Mutating a minibinder against a thioredoxin family protein

The target is a thioredoxin family protein from Betaproteobacteria: MNHAPQGDLAPVTVVCLCAEWCGVCRDYVQAFRQVQERIPHARMIWIDVEDEADLLHPLEVENFPTVLIAVDGRPRFFGPLRPQLETLERLIRAQMTAADPSPLSDRSVSELADRILAAKART

The starting minibinder is: DDDDDDDARRRRYILILRALVELYLENGGSDDIFLKAIAYYQELYRKFGDYDAYYYFQRIVLP

A model of the two together, with the target as the first chain:
Amino acid sequence: MNHAPQGDLAPVTVVCLCAEWCGVCRDYVQAFRQVQERIPHARMIWIDVEDEADLLHPLEVENFPTVLIAVDGRPRFFGPLRPQLETLERLIRAQMTAADPSPLSDRSVSELADRILAAKART
Amino acid sequence: DDDDDDDARRRRYILILRALVELYLENGGSDDIFLKAIAYYQELYRKFGDYDAYYYFQRIVLP
């Protein structure tokens, strides 16, 4: 009888790119934290784009919130997202259960994911 | 008309996306179709810079 050990789950990283001057972002922090509670396997990272501008360069992010989802270190989603808890949760869970994942082919997004994962590994 | 391949490729992507979205809505939101639609509409944002199409499909796929 096969038993799937919990330690075999692929790492899931969810990054929210936001700015403190954005009122939608300030309200979204609570939704982001609630999603973390609902999906404890996901590593949820909040990034203020003005504080971390060096990580983002040269990517321009004009809409907030913008979400990056990486599974096993490979980006699966990058783009503006409606600032709703259920929208984010549905997106994360779909990426976690993908039978045939298609990672993004955009090199800039892959490099951004690498920079964020490296920068946040120290905390 | 312009023989620029970029505009023709973008329009083909939109046609594929419309078909995927129709299948998604007709089939009760199959996860496989949902994920394929996600992958295709990401290209509208990153590859083609088509924000109007990106947000249009996001509202349908991620209500």

All structures and outcomes described here come from computation, and none has been measured in an experiment.

What happens with valine in place of Leu35, in the binder's second helix? The mutation is predicted to be neutral. Leucine rests against target Ala94 and Ala98, and valine keeps both while adding Gln95. Other contacts come and go without net benefit, so the starting design remains the template, the best design so far and the basis of the next variant.

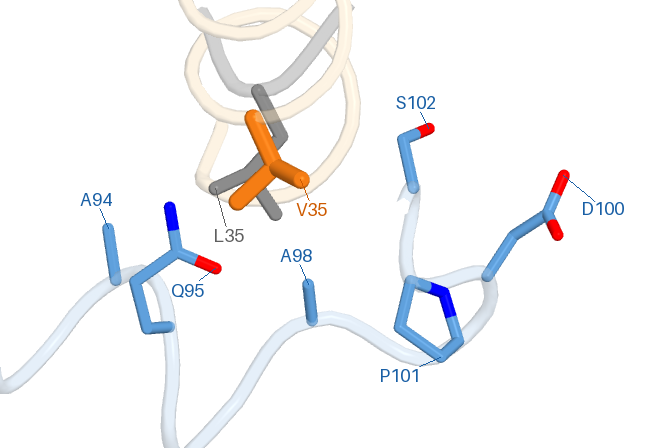
Valine (orange) in place of binder Leu35 (gray), with target residues in blue, including Ala94, Gln95 and Ala98. Only one of the repeated predictions is pictured each time, with dashes for its possible hydrogen bonds; the discussion ignores those that don't recur across predictions.

What about methionine in place of Leu35? Predicted binding is again about the same. Methionine meets the same target residues as valine, suggesting that this helical patch accepts nonpolar side chains of several shapes.

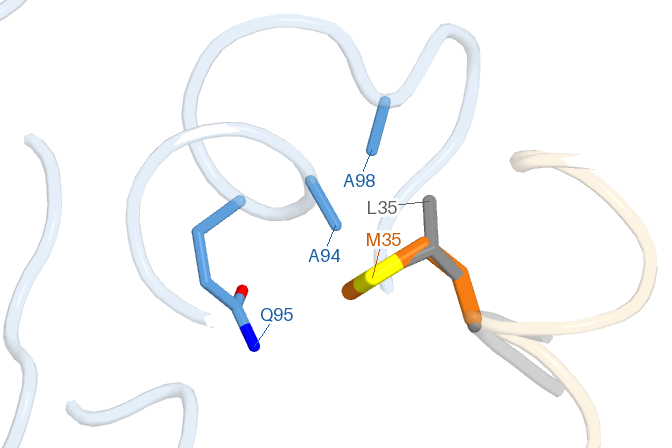
Methionine in place of binder Leu35, with target Ala94, Gln95 and Ala98.

How does glutamate in place of Pro63, the binder's last residue, fare? It is predicted to be harmless but no improvement. Proline's backbone hydrogen bond to target Arg82 gives way to packing and a salt bridge with that arginine. Binder Leu62 also loses its backbone bond to Arg82, which may offset the gain.

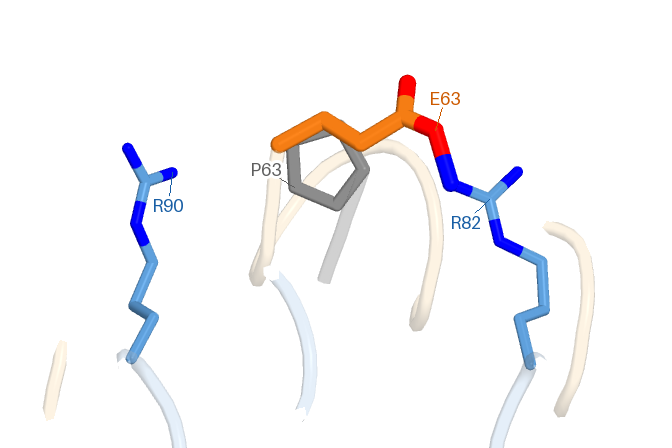
Glutamate in place of binder Pro63, with target Arg82 and Arg90.

What follows from arginine in place of Tyr45, in the binder's second helix? Predicted binding is much weaker. Tyrosine lies against Phe78, Gly79 and Pro80 on a target strand, a surface that probably suits a flat ring better than a flexible, charged chain. The variant cannot be placed reliably on the target.

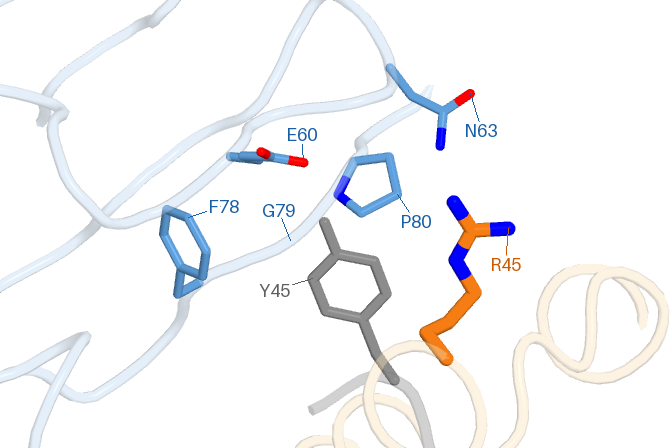
Arginine in place of binder Tyr45, with target Glu60, Asn63, Phe78, Gly79 and Pro80.

And valine in place of Tyr45? This is predicted to be deleterious, and no dependable bound arrangement emerges. Valine is nonpolar but may be too short to cover the target strand as tyrosine does.

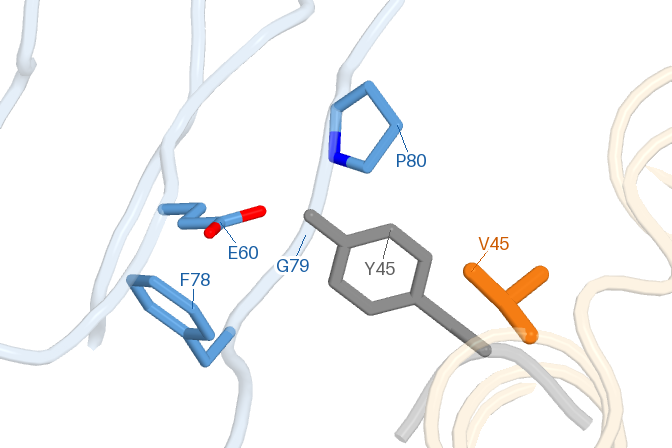
Valine in place of binder Tyr45, with target Glu60, Phe78, Gly79 and Pro80.

What does tryptophan in place of Ile38 do in the same helix? It weakens predicted binding. Isoleucine sits against target Phe77, where a bulky double ring may not fit, although the variant's modelled position is too uncertain to confirm this.

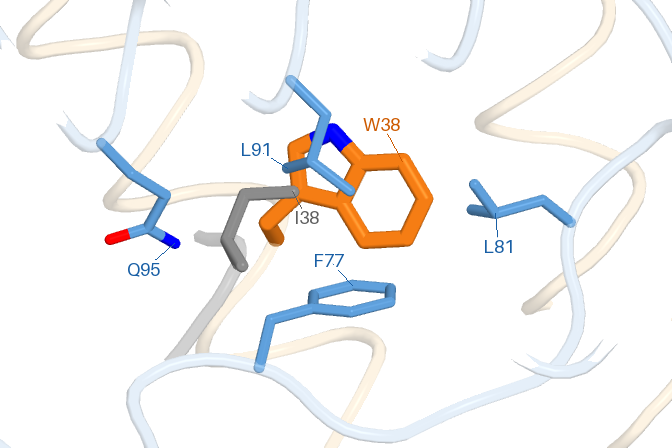
Tryptophan in place of binder Ile38, with target Phe77, Leu81, Leu91 and Gln95.

What is the effect of phenylalanine in place of Val61, in the binder's third helix? Predicted binding is stronger, and this variant becomes the template. Valine only grazes target Arg90 and phenylalanine has no consistent target partner, so direct contacts do not explain the gain. It may be indirect: binder Phe34 and Leu35 now reach target Leu91 and Gln95 respectively, and binder Gln42 hydrogen bonds to the backbone of target Arg76.

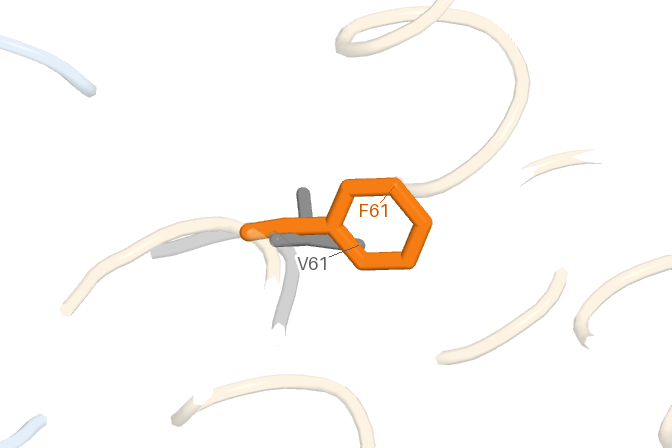
Phenylalanine in place of binder Val61, with no target residue near enough to draw.

How does this template respond to serine in place of Gln58, also in the third helix? The mutation is predicted to be very harmful. Glutamine hydrogen bonds to the target backbone at Pro80 and Arg82 and touches Leu81. Serine, apparently too short to do the same, just brushes Arg82, and binder Tyr55 loses contact with target Pro80.

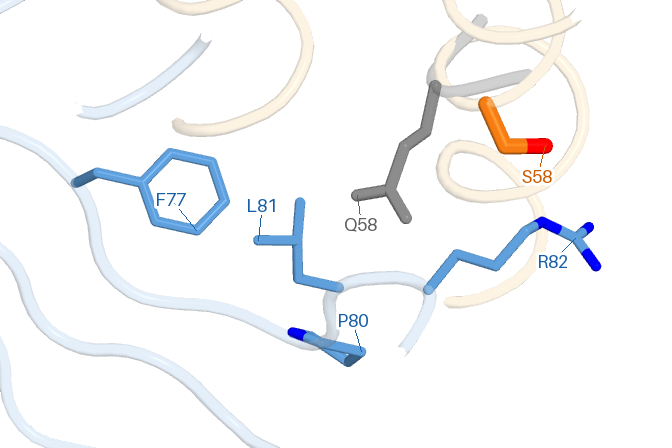
Serine in place of binder Gln58, with target Phe77, Pro80, Leu81 and Arg82.

What comes of arginine in place of Leu62, in the binder's tail? Binding is predicted to be far weaker. Leucine leans on target Thr87, whereas arginine scarcely reaches target Gln84. The binder shifts, and its Leu35 leaves target Gln95 and Ala98, suggesting that a nonpolar side chain in the tail helps seat it.

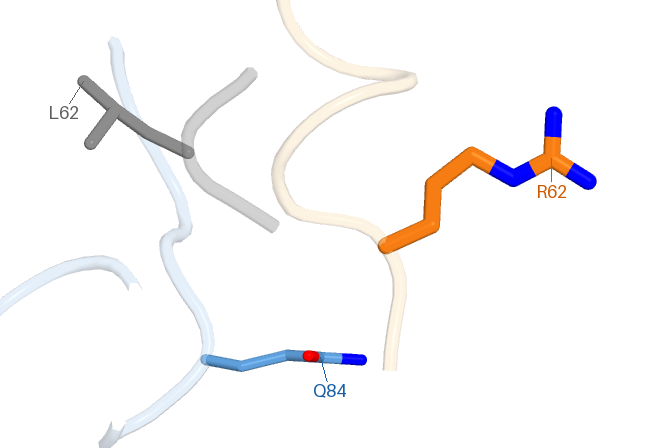
Arginine in place of binder Leu62, with target Gln84 and the old binder overlaid on the new pose.

What about serine in place of Tyr54, in the binder's third helix? This is predicted to be strongly deleterious. Tyrosine covers target Gly79 and Pro80 and hydrogen bonds to the Pro80 backbone. Serine also has a hydroxyl but makes no lasting contact, presumably for lack of reach.

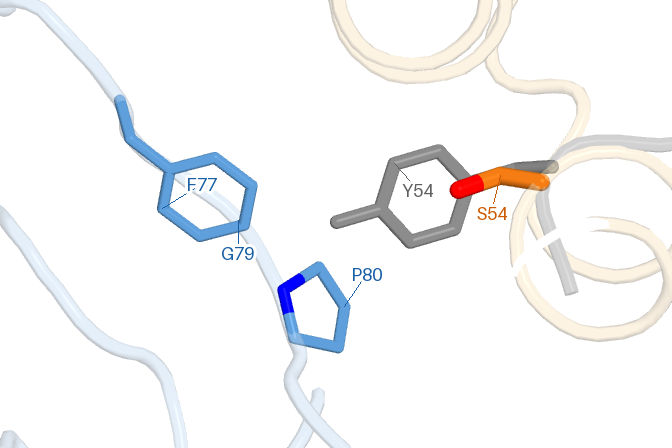
Serine in place of binder Tyr54, with target Phe77, Gly79 and Pro80.

And leucine in place of Tyr54? Predicted binding is weaker, though less severely than with serine. Leucine still touches target Pro80, but the hydrogen bond and the Gly79 contact are gone, and the binder shifts. Nonpolar bulk seems to replace only part of what tyrosine provides.

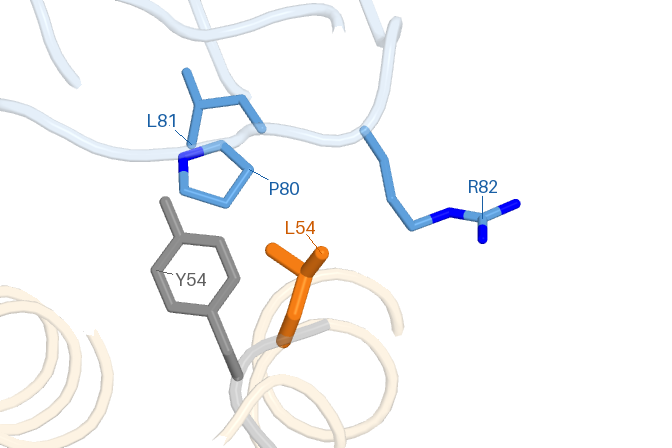
Leucine in place of binder Tyr54, with target Pro80, Leu81 and Arg82 and the old binder overlaid on the new pose.

What happens with arginine in place of Gln42, in the binder's second helix? Predicted binding is much stronger, and Arg42 joins Phe61 in the template. Both glutamine and arginine lie against target Phe77 and Leu104 and hydrogen bond to the Arg76 backbone, but arginine trades a bond to the Phe78 backbone for one to that of Ser102. Binder Glu43 also gains hydrogen bonds to target Ser105. Arginine's length and ability to donate hydrogen bonds probably let it bridge the target's strand and neighboring loop, outweighing the packing that binder Phe34 and Leu35 lose.

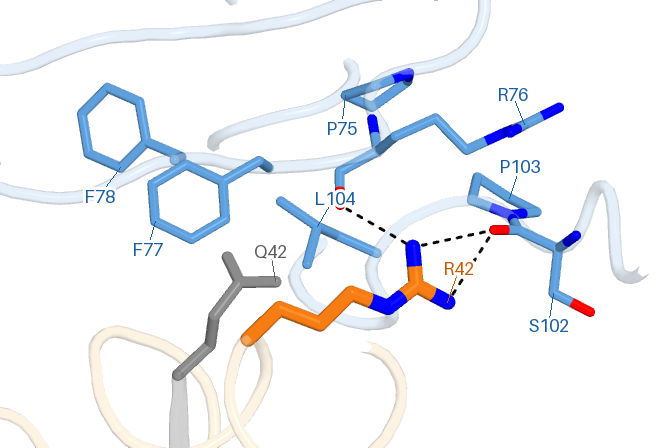
Arginine in place of binder Gln42, with target residues including Arg76, Phe77, Phe78, Ser102 and Leu104.

How does arginine in place of Tyr45 fare on this template? Once more it is predicted to be very harmful. No trustworthy complex emerges, and losing the ring against target Phe78, Gly79 and Pro80 remains the likely cause.

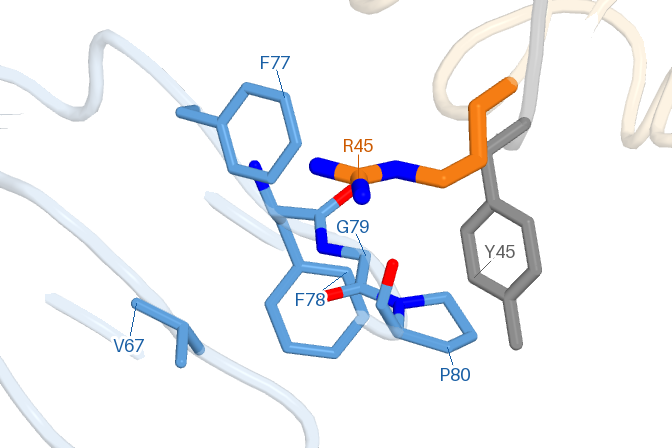
Arginine in place of binder Tyr45, overlaid on the earlier design's pose, with target Val67 and Phe77 through Pro80.

What about asparagine in place of Tyr45? Predicted binding is far weaker, and the binder's placement is uncertain. A small polar amide is probably a poor substitute for a broad ring on this largely nonpolar stretch of the target.

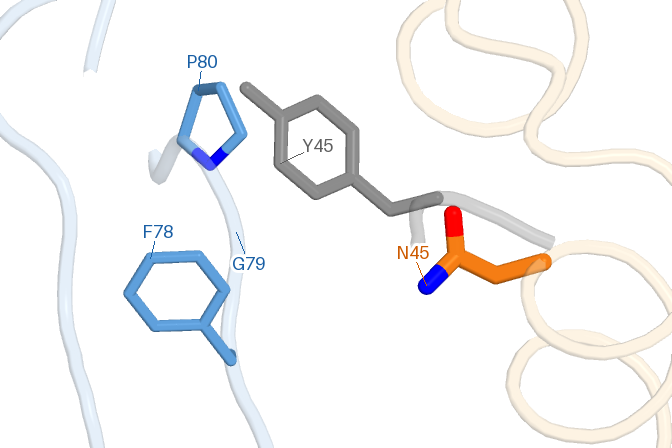
Asparagine in place of binder Tyr45, with target Phe78, Gly79 and Pro80.

What does leucine in place of Tyr41 do in the binder's second helix? It is predicted to be neutral, so the template keeps tyrosine. Leucine gives up tyrosine's contact with target Phe77, but binder Leu62 now meets that ring, and binder Phe34 and Leu35 regain some packing, perhaps in compensation.

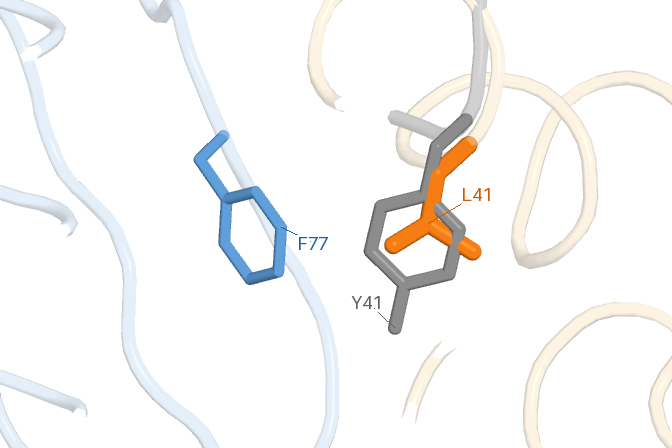
Leucine in place of binder Tyr41, with target Phe77.

What follows from leucine in place of Tyr24, in the binder's first helix? The mutation is predicted to be highly deleterious. Tyrosine hydrogen bonds to target Arg90, which leucine's side chain cannot do. That loss is a plausible cause, but the variant's own contacts cannot be modelled reliably.

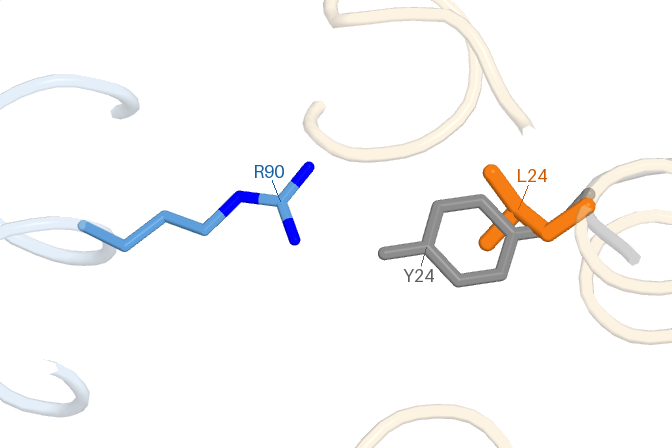
Leucine in place of binder Tyr24, overlaid on the earlier design's pose, with target Arg90.

How does the current template respond to serine in place of Gln58? Predicted binding is stronger, and the mutation is kept. In this template glutamine retains only its hydrogen bond to the target's Pro80 backbone, so there may be less to lose than before. Ser58 bonds through its own backbone to target Arg82, while binder Phe34, Leu35 and Leu62 gain packing with target Leu91, Ala98 and Phe77 respectively. The template in which this mutation is predicted to be very harmful differs only at position 42, so the reversal depends on Arg42.

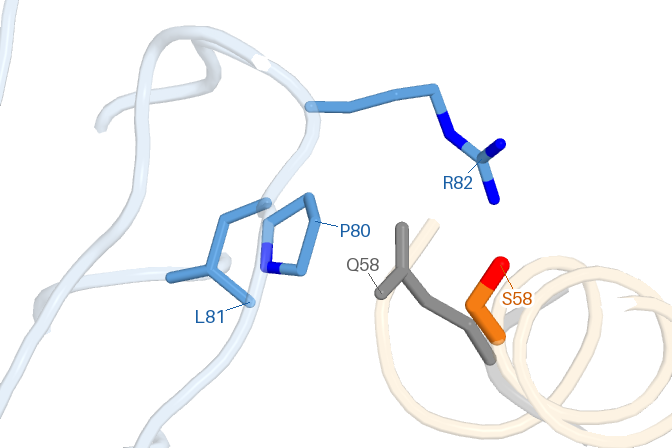
Serine in place of binder Gln58, with target Pro80, Leu81 and Arg82.

The best design carries Arg42, Ser58 and Phe61, and its predicted binding is much stronger than that of the start: DDDDDDDARRRRYILILRALVELYLENGGSDDIFLKAIAYYRELYRKFGDYDAYYYFSRIFLP

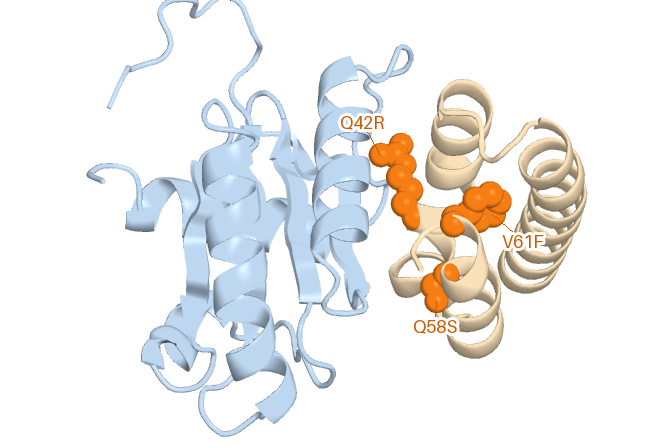
The whole final complex, with the target pale blue, the binder pale orange and the side chains that differ from the start as orange spheres.

Against this target, the predictions favor a binder that covers the strand from Arg76 to Pro80 and hydrogen bonds to its backbone. On the binder, that means tyrosines at 45 and 54, and arginine at 42 to reach the adjacent target loop as well. They also favor Tyr24 as a partner for target Arg90, and the nonpolar Ile38 and Leu62 near target Phe77, Thr87 and Leu91. Binder Arg46 forms a modelled salt bridge with target Asp106, though no variant tests it.

Phenylalanine at binder position 61 appears to help indirectly, serine at 58 is favored only alongside Arg42, and positions 35, 41 and 63 tolerate the mutations tried. The predictions argue against replacing the tyrosines at 24, 45 or 54, enlarging position 38 to tryptophan, or putting arginine at 62.